Minibinder variants against a DUF1735 domain-containing protein

The target is a DUF1735 domain-containing protein from Cytophagales.

Target sequence: MKKLLAILIAVGTAFNLTGCLNDDEHYVDFQGAGAIAEIPSSAFYGIADNQSFLASSTPTSYSFNVNIASPNLPSQDIQVALGINQSALNTYNSQNGTAYTLPTAGTYQITTPNVTVKAGTRMAPVTVQISTGSIKPSDLFAIPISITSATGGVTVSGNYATKIIFIKLRNNYEGSYQATGTFTHPTAGARAINEQKTLQTIDLTTSETNFADLGGSGWTMWLKVNADNTVTLTPKGASSTATTQFGENRYDPTTRTFILNYKYPGSGGDRVVTERIKRL

Starting binder sequence: SLLDLIYKMKADIKQFGDVILRIFSYKDYDIAAIQFKDEGVTMFSVFIQNKKTGKVTAVLLVDKS

This is the structural model for those sequences.
């Protein structure tokens, strides 16, 4: 005589769904309930994951789970296949008034295009390698990935089978800083610089911030950190294209501080800036 | 909401590691709500059976905490 070793929590007969009751056996079985292969994070994030990717010359790994939704754990291994779904990205763009594109094939790889959800388990990870070294922050790239098939009679979810990975980049220097130093006007004299400023990513090694205390006037600059930690300043925005550097101009990676000395011409002579921009 | 109902109803509960199965009836429906976590987010795979027709509907819910 065979007994079920596992008793479902629905003790007391409320869930005799199939009408099959053996001595001391209680079993919850939803008639017509199939198992469903899905990507649970697609329900949570709906559109973009708001996390940014740190720009890198080496590939970055991104992972998400495939889940087998069923009242019971899978009794056999389930093979789940994934692939690019360009139509899903096209639909997203149409609905949101955006123009994201799939990056070139060398930019990403689904390293696990076929995953196994093992018997007695519910989830398996999918991994995507993303090479961000040639991507600019202005690039509108997204990677639309869908479940394409599942074995074992498992149905692919109609609503939660797709993950779109939106690539938002930042470099190592992006963030908030305290700027301290001196602005010297040739006729008005010296004034202290003491303000917070933000560095924004331009590329892997280049960030944008404001001259001295001149953010309100649209005077911006690009700060490129060179391989030897020297810093090349390029004037931008409404600033003076005749800006030159002098003395020490470097980034200290230990203190996360830019050390800058620069000047630009104007009425009455050069304006001279010496400042340190230290990460907060 | 269906999420509010899942938390409100007295259910038969069984736990399998990090997964919690809740089983209850509401009006003409039998409901199995499978609570799990993905990336630290609490989620529910919910199976809803109409007792009169036998039709089963599946819904995925997110509970942001």
């Amino acid at each position: 005589m065979k007994k079920l070793l596992a008793i479902l929590i629905a003790v007391g007969t409320a869930f005799n769904l199939t009408g099959c009751l053996n001595d001391d056996e209680h079993y919850v079985d939803f008639q017509g309930a199939g198992a469903i292969a899905e990507i649970p994070s697609s329900a949570f994030y709906g559109i973009a994951d708001n996390q940014s990717f740190l720009a890198s010359s080496t590939p970055t790994s991104y992972s998400f789970n495939v889940n087998i939704a069923s009242p019971n754990l899978p009794s056999q291994d389930i093979q789940v296949a994934l692939g690019i779904n360009q139509s899903a990205l096209n639909t997203y763009n149409s609905q949101n008034g955006t123009a994201y594109t799939l990056p070139t094939a060398g930019t990403y790889q689904i390293t696990t295009p076929n995953v196994t959800v093992k018997a007695g388990t519910r989830m398996a990870p999918v991994t995507v390698q993303i090479s961000t070294g040639s991507i600019k922050p202005s690039d509108l790239f997204a990677i639309p990935i869908s479940i394409t098939s599942a074995t074992g009679g498992v149905t692919v979810s109609g609503n939660y089978a797709t993950k779109i990975i939106f690539i938002k980049l930042r470099n190592n220097y992006e963030g908030s800083y305290q700027a301290t130093g001196t602005f010297t006007h040739p006729t008005a004299g010296a004034r202290a610089i003491n303000e917070q400023k933000t560095l924004q990513t331009i590329d892997l090694t280049t960030s944008e911030t404001n001259f001295a205390d001149l953010g309100g006037s649209g005077w911006t600059m690009w700060l490129k950190v060179n391989a030897d930690n020297t810093v090349t300043l390029t004037p931008k925005g409404a600033s003076s294209t005749a800006t030159t550097q002098f003395g020490e101009n470097r980034y200290d990676p230990t203190t996360r501080t830019f050390i800058l000395n620069y000047k630009y011409p104007g009425s009455g002579g050069d304006r001279v800036v010496t400042e340190r921009i230290k990460r907060l | 909401s269906l999420l509010d109902l899942i938390y409100k109803m007295k259910a038969d509960i069984k736990q399998f590691g990090d997964v919690i199965l809740r089983i209850f009836s509401y009006k003409d429906y039998d409901i199995a709500a499978i609570q799990f976590k993905d990336e630290g987010v609490t989620m529910f795979s919910v199976f809803i059976q109409n007792k009169k027709t036998g039709k089963v509907t599946a819904v995925l819910l997110v509970d942001k905490s």

All structures and binding outcomes here are computed predictions, and none has been measured.

The predicted effect of Q49W+L60W on binding is strongly detrimental, so the starting design remains the baseline. Binder Q49 rests on target F30 and hydrogen-bonds to the backbone of target Q31, while binder L60 lies against target E38, A43 and Y160. The variant cannot be placed reliably; tryptophan may be too bulky for one or both sites.

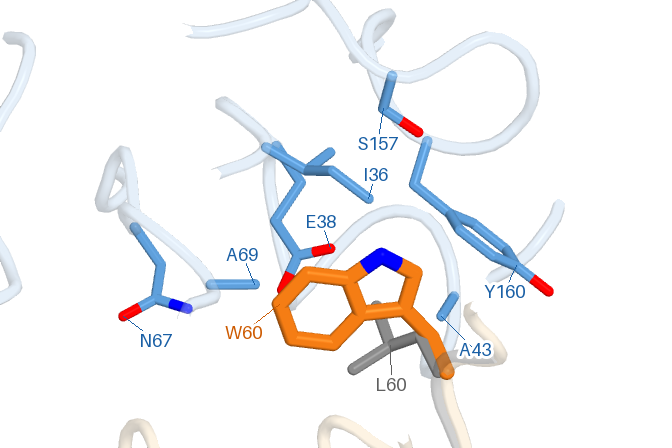
L60W overlaid near target E38, A43 and Y160, with the old side chain gray, the new one orange and target residues blue. The close-ups each come from a single predicted structure, whose polar contacts are dashed; the text counts only contacts that most of the models share.

Introducing I34D+M43S+F47D+Q49Y greatly decreases predicted affinity, and the baseline stays. Binder I34 and F47 cover target S70 and P71, and binder M43 meets target P40. No dependable complex emerges, plausibly because charged or small polar groups replace the nonpolar cover of these prolines.

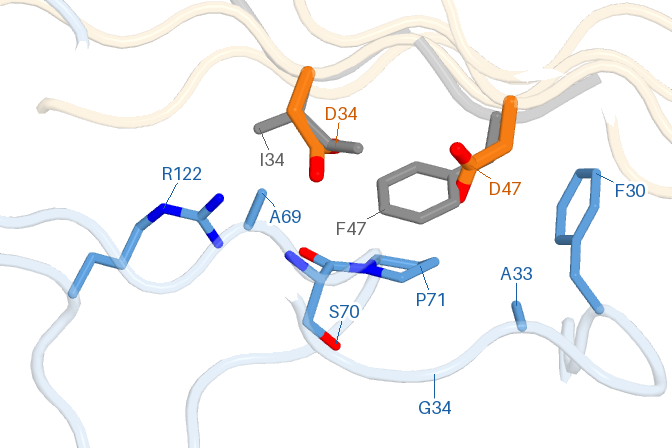
F47D and I34D overlaid near target A69, S70 and P71.

What F16Q+I34V produces is tighter predicted binding, and it becomes the baseline. The binder shifts, its V34 keeping target P71 but giving up S70. Binder Q16 grazes target L73, whereas F16 has no lasting contact. These small differences do not explain the gain.

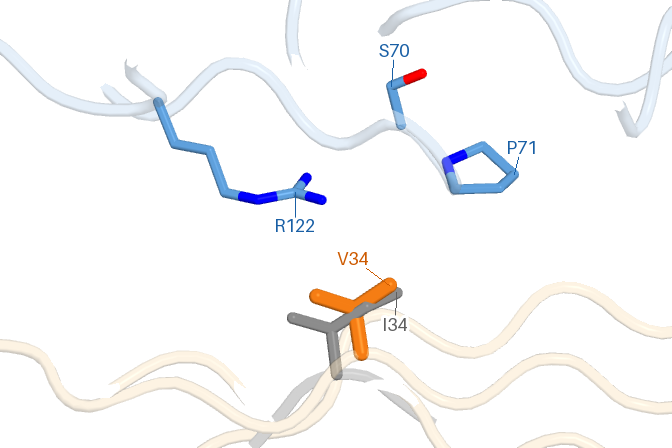
I34V beside target S70, P71 and R122.

Against the target, A11D+D12I is predicted to perform far worse than the baseline and is dropped. Neither binder A11, in a loop, nor D12, in the first strand, steadily touches the target, and the variant's placement is uncertain, so the contacts offer no explanation.

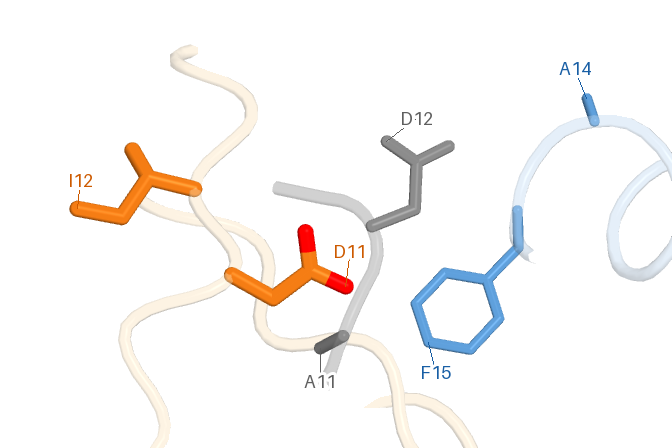
D12I and A11D overlaid near target A14 and F15.

The computed effect of D12L+Q49I+G54I is strongly detrimental, leaving the baseline as it is. None of these strand positions holds the target in the baseline, and the variant has no reliable pose. Added hydrophobic surface or the loss of a glycine might disturb the binder's fold.

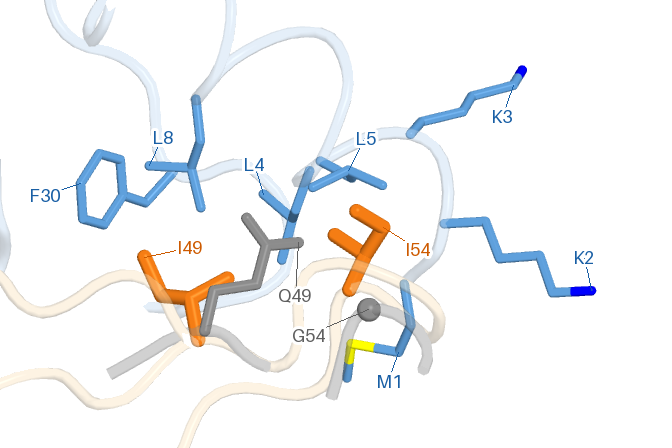
Q49I and G54I overlaid near target L4, L5, L8 and F30.

Introducing D38I+E39V+S45L sharply lowers expected affinity, and the set is discarded. Binder D38 hydrogen-bonds to target N65 and the S41 backbone, and binder E39 to target Y45, while binder S45 only skims the surface. The new contacts are unresolved, but isoleucine and valine side chains cannot form those bonds, a likely cost.

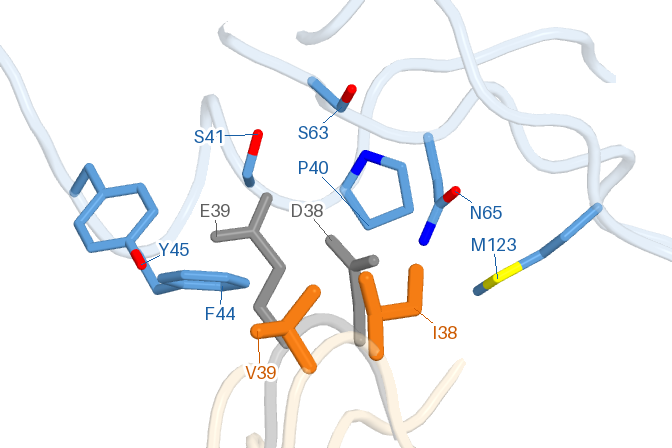
D38I and E39V overlaid near target S41, F44, Y45 and N65.

V41R+F47M produces weaker modelled binding and is not kept. Binder R41 touches target F44 as the valine does, but binder M47 retains only target S70 and P71, losing F30 and A69. The shifted binder gains contacts elsewhere, though its D38 loses the bond to target S41. A flat ring may span this patch better than a flexible methionine, but the step does not separate the replacements.

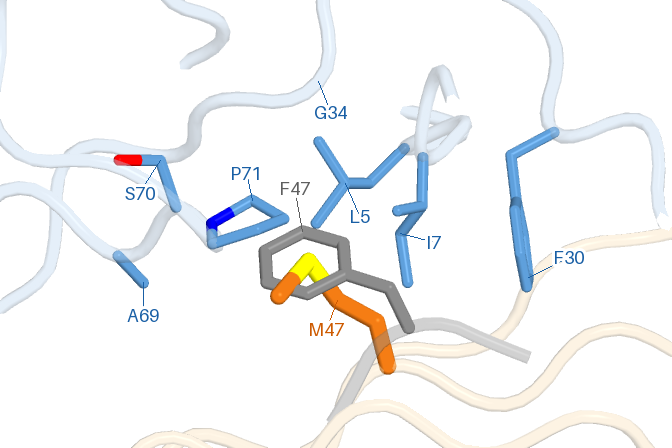
F47M among target F30, A69, S70 and P71.

The E39D+S45Q+G54K variant is predicted to fare far worse than the baseline, which stands. Binder E39 reaches from a loop to target F44 and Y45, and binder S45 sits near target E38, N67 and A69. Aspartate may be too short or glutamine too large, though there is no trustworthy pose to check.

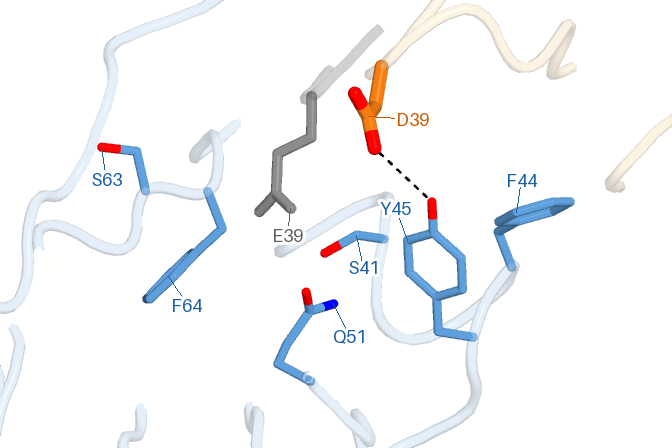
E39D near target S41, F44 and Y45.

The predicted effect of L21Y+Q49K+V56L is favorable, making this the baseline. Binder Y21 hydrogen-bonds to target R122, where L21 only brushes target P71. As the pose adjusts, binder K49, L56 and D30 all come to rest on target F30, with position 56 leaving target A33. Fuller cover of that ring, partly by lysine's long carbon chain, may contribute.

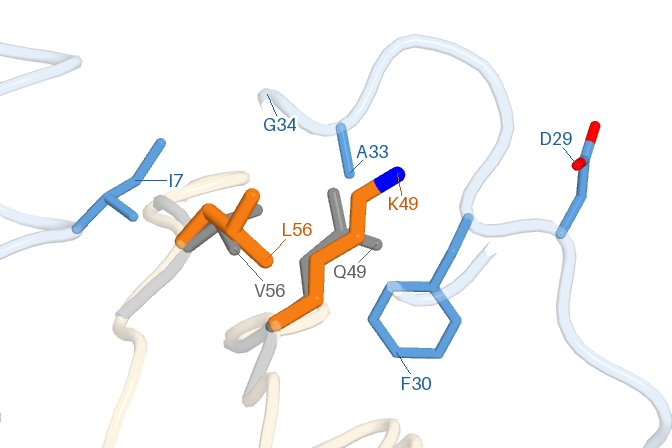
V56L and Q49K near target D29, F30 and A33, with the old binder overlaid on the new pose.

Introducing I23F+K27Q increases predicted affinity, and both replacements are carried forward. On the second strand, binder I23 touches target V28, while F23 reaches both V28 and F30. Binder loop position 27 has no steady contact either way, so the added aromatic packing is the likelier cause.

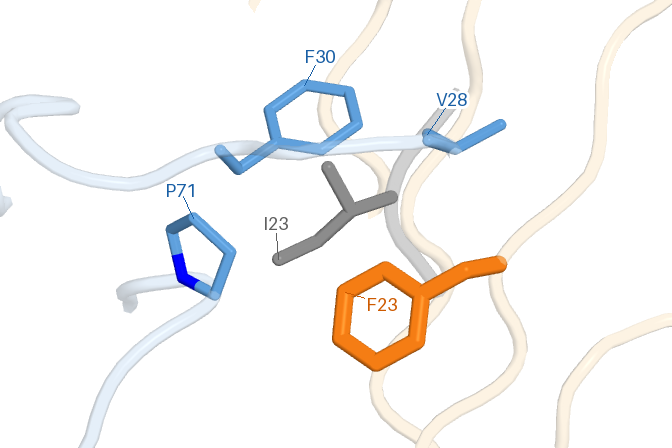
I23F beside target V28 and F30.

What Q27K+L56V produces is essentially unaltered predicted binding, and the baseline is retained. Binder L56 lies against target F15 and F30, which the shorter valine hardly reaches, and binder F23 slips off target F30. These contacts seem dispensable in this setting.

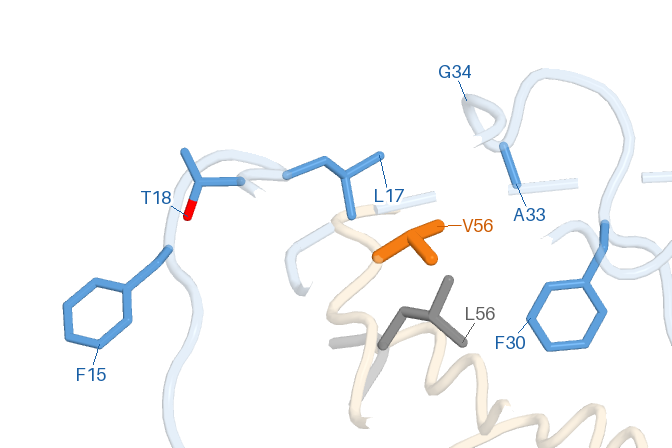
L56V near target F15, F30 and A33.

Against the target, Y21L+Q27K is modelled on par with the baseline and is not adopted. Binder Y21 by now rests on target P71, which L21 only grazes. New hydrogen bonds in the shifted pose, from binder Q16 to target R122 and from binder E39 to target Y45, may compensate.

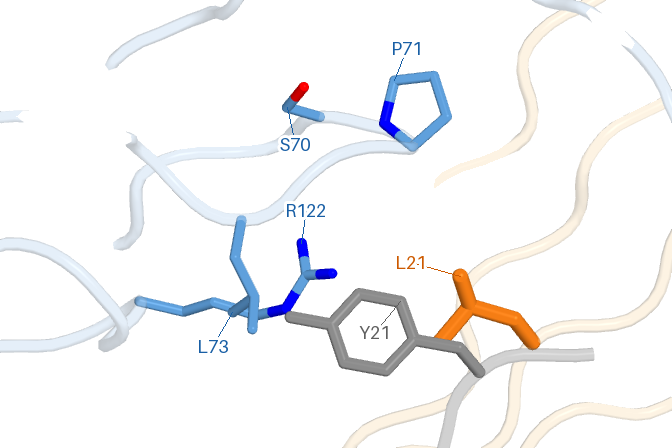
Y21L near target P71, L73 and R122.

The expected effect of V19S+Q27K on binding is detrimental, so the baseline holds. Binder V19 leans on target R122, while S19 scarcely meets it. Binder F23 also loses target F30, and binder K49 its hydrogen bond to the backbone of target D29. Serine appears here to surrender packing without gaining a polar partner.

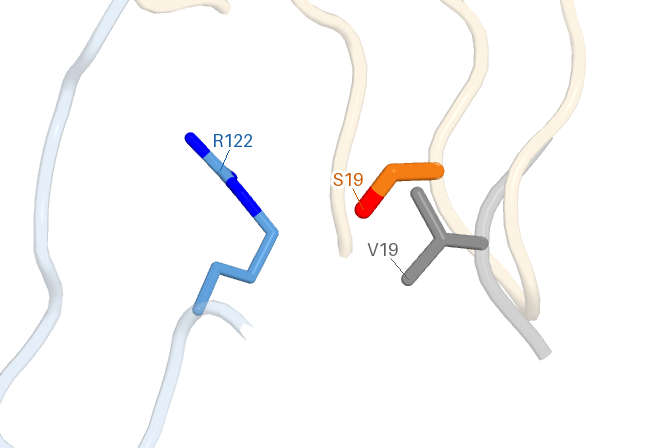
V19S beside target R122.

Introducing V19S+Y21L+Q27K+L56V increases predicted affinity, and this variant becomes the baseline. Binder S19 now hydrogen-bonds to target R122, and binder Q16 bonds to both target R122 and the P71 backbone. Binder V56 moves from target F15 and F30 to A33, binder F23 trades target V28 for H26, and binder L21 and K27 touch only lightly. The same replacements are neutral or unfavorable in the pairs above, so the gain probably depends on the pose they allow together.

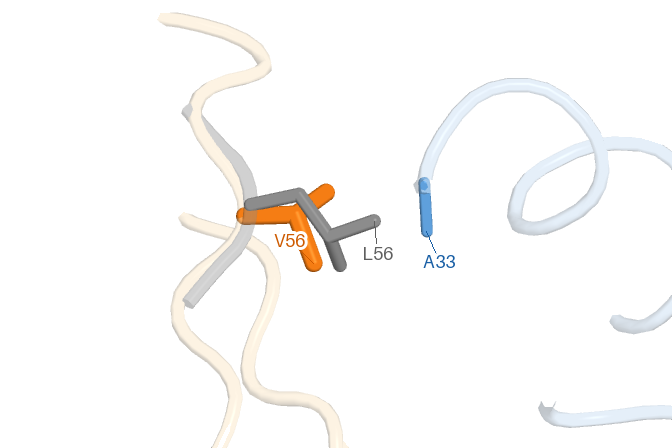
L56V beside target A33, with the old binder overlaid on the new pose.

S19Q+V34D+F47M produces much weaker computed binding and is set aside. In the baseline, binder S19 bonds to target R122, binder V34 lies against target P71 and R122, and binder F47 spans target F30 and A69 to P71. The variant finds no convincing placement. Burying a charge against proline may be costly even with an arginine nearby.

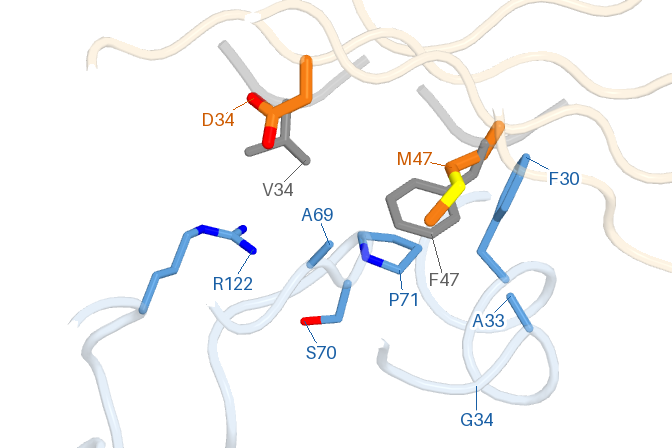
F47M and V34D overlaid near target F30, P71 and R122.

Against the target, F23T+A32W+M43T is predicted to perform worse than the baseline and is not kept. Binder F23 covers target H26 and F30, and binder M43 covers target P40 and F44, whereas neither threonine holds a contact. Binder position 32 switches from target F30 to P71. Threonine is probably too short, and tryptophan may displace the binder.

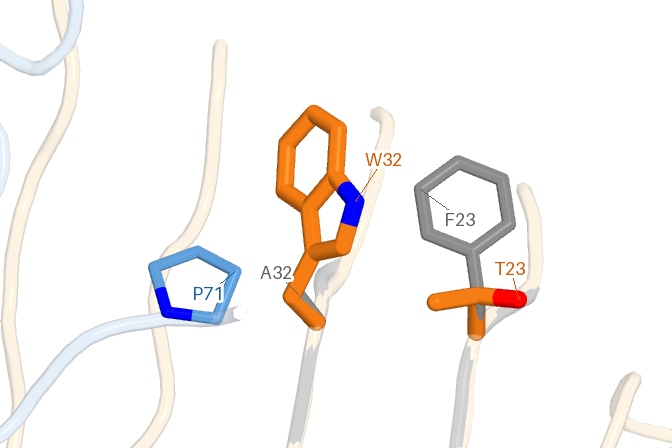
F23T and A32W near target P71, with the old binder overlaid on the new pose.

The best design overall carries F16Q+V19S+I23F+I34V+Q49K and is predicted to bind far better than the start, with a confidently modelled interface.

Final binder sequence: SLLDLIYKMKADIKQQGDSILRFFSYKDYDIAAVQFKDEGVTMFSVFIKNKKTGKVTAVLLVDKS

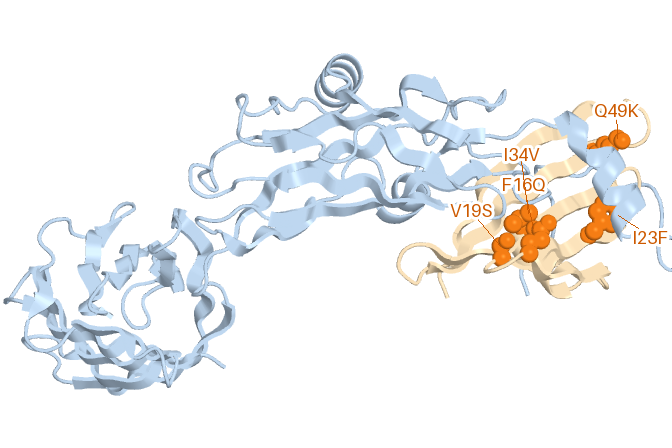
The final complex, with the target pale blue, the binder pale orange and side chains that differ from the start as orange spheres.

The predictions favor a binder whose strands lay nonpolar side chains over the target's rings and prolines. Around target F30 and P71, that means aromatic F23 and F47, small A32, aliphatic V34, and K49, which also bonds to the backbone of target D29. Around target P40, A43 and F44, it means hydrophobic binder F36, V41, M43, L60 and V62. Polar side chains are favored where they have partners: binder Q16 and S19 at target R122, and binder D38 at target S41 and N65. Binder S19 is favored only in the variant that also has L21, K27 and V56.

The predictions disfavor variants with aspartate at binder position 34 or 47, methionine at 47, short polar residues at 23 or 43, hydrophobic residues at 38 and 39, or tryptophan at 32, 49 or 60. Variants altering binder positions 11, 12 or 54 also fare poorly, although these make no steady contact. All of these cautions rest on combined replacements, so none isolates a single residue.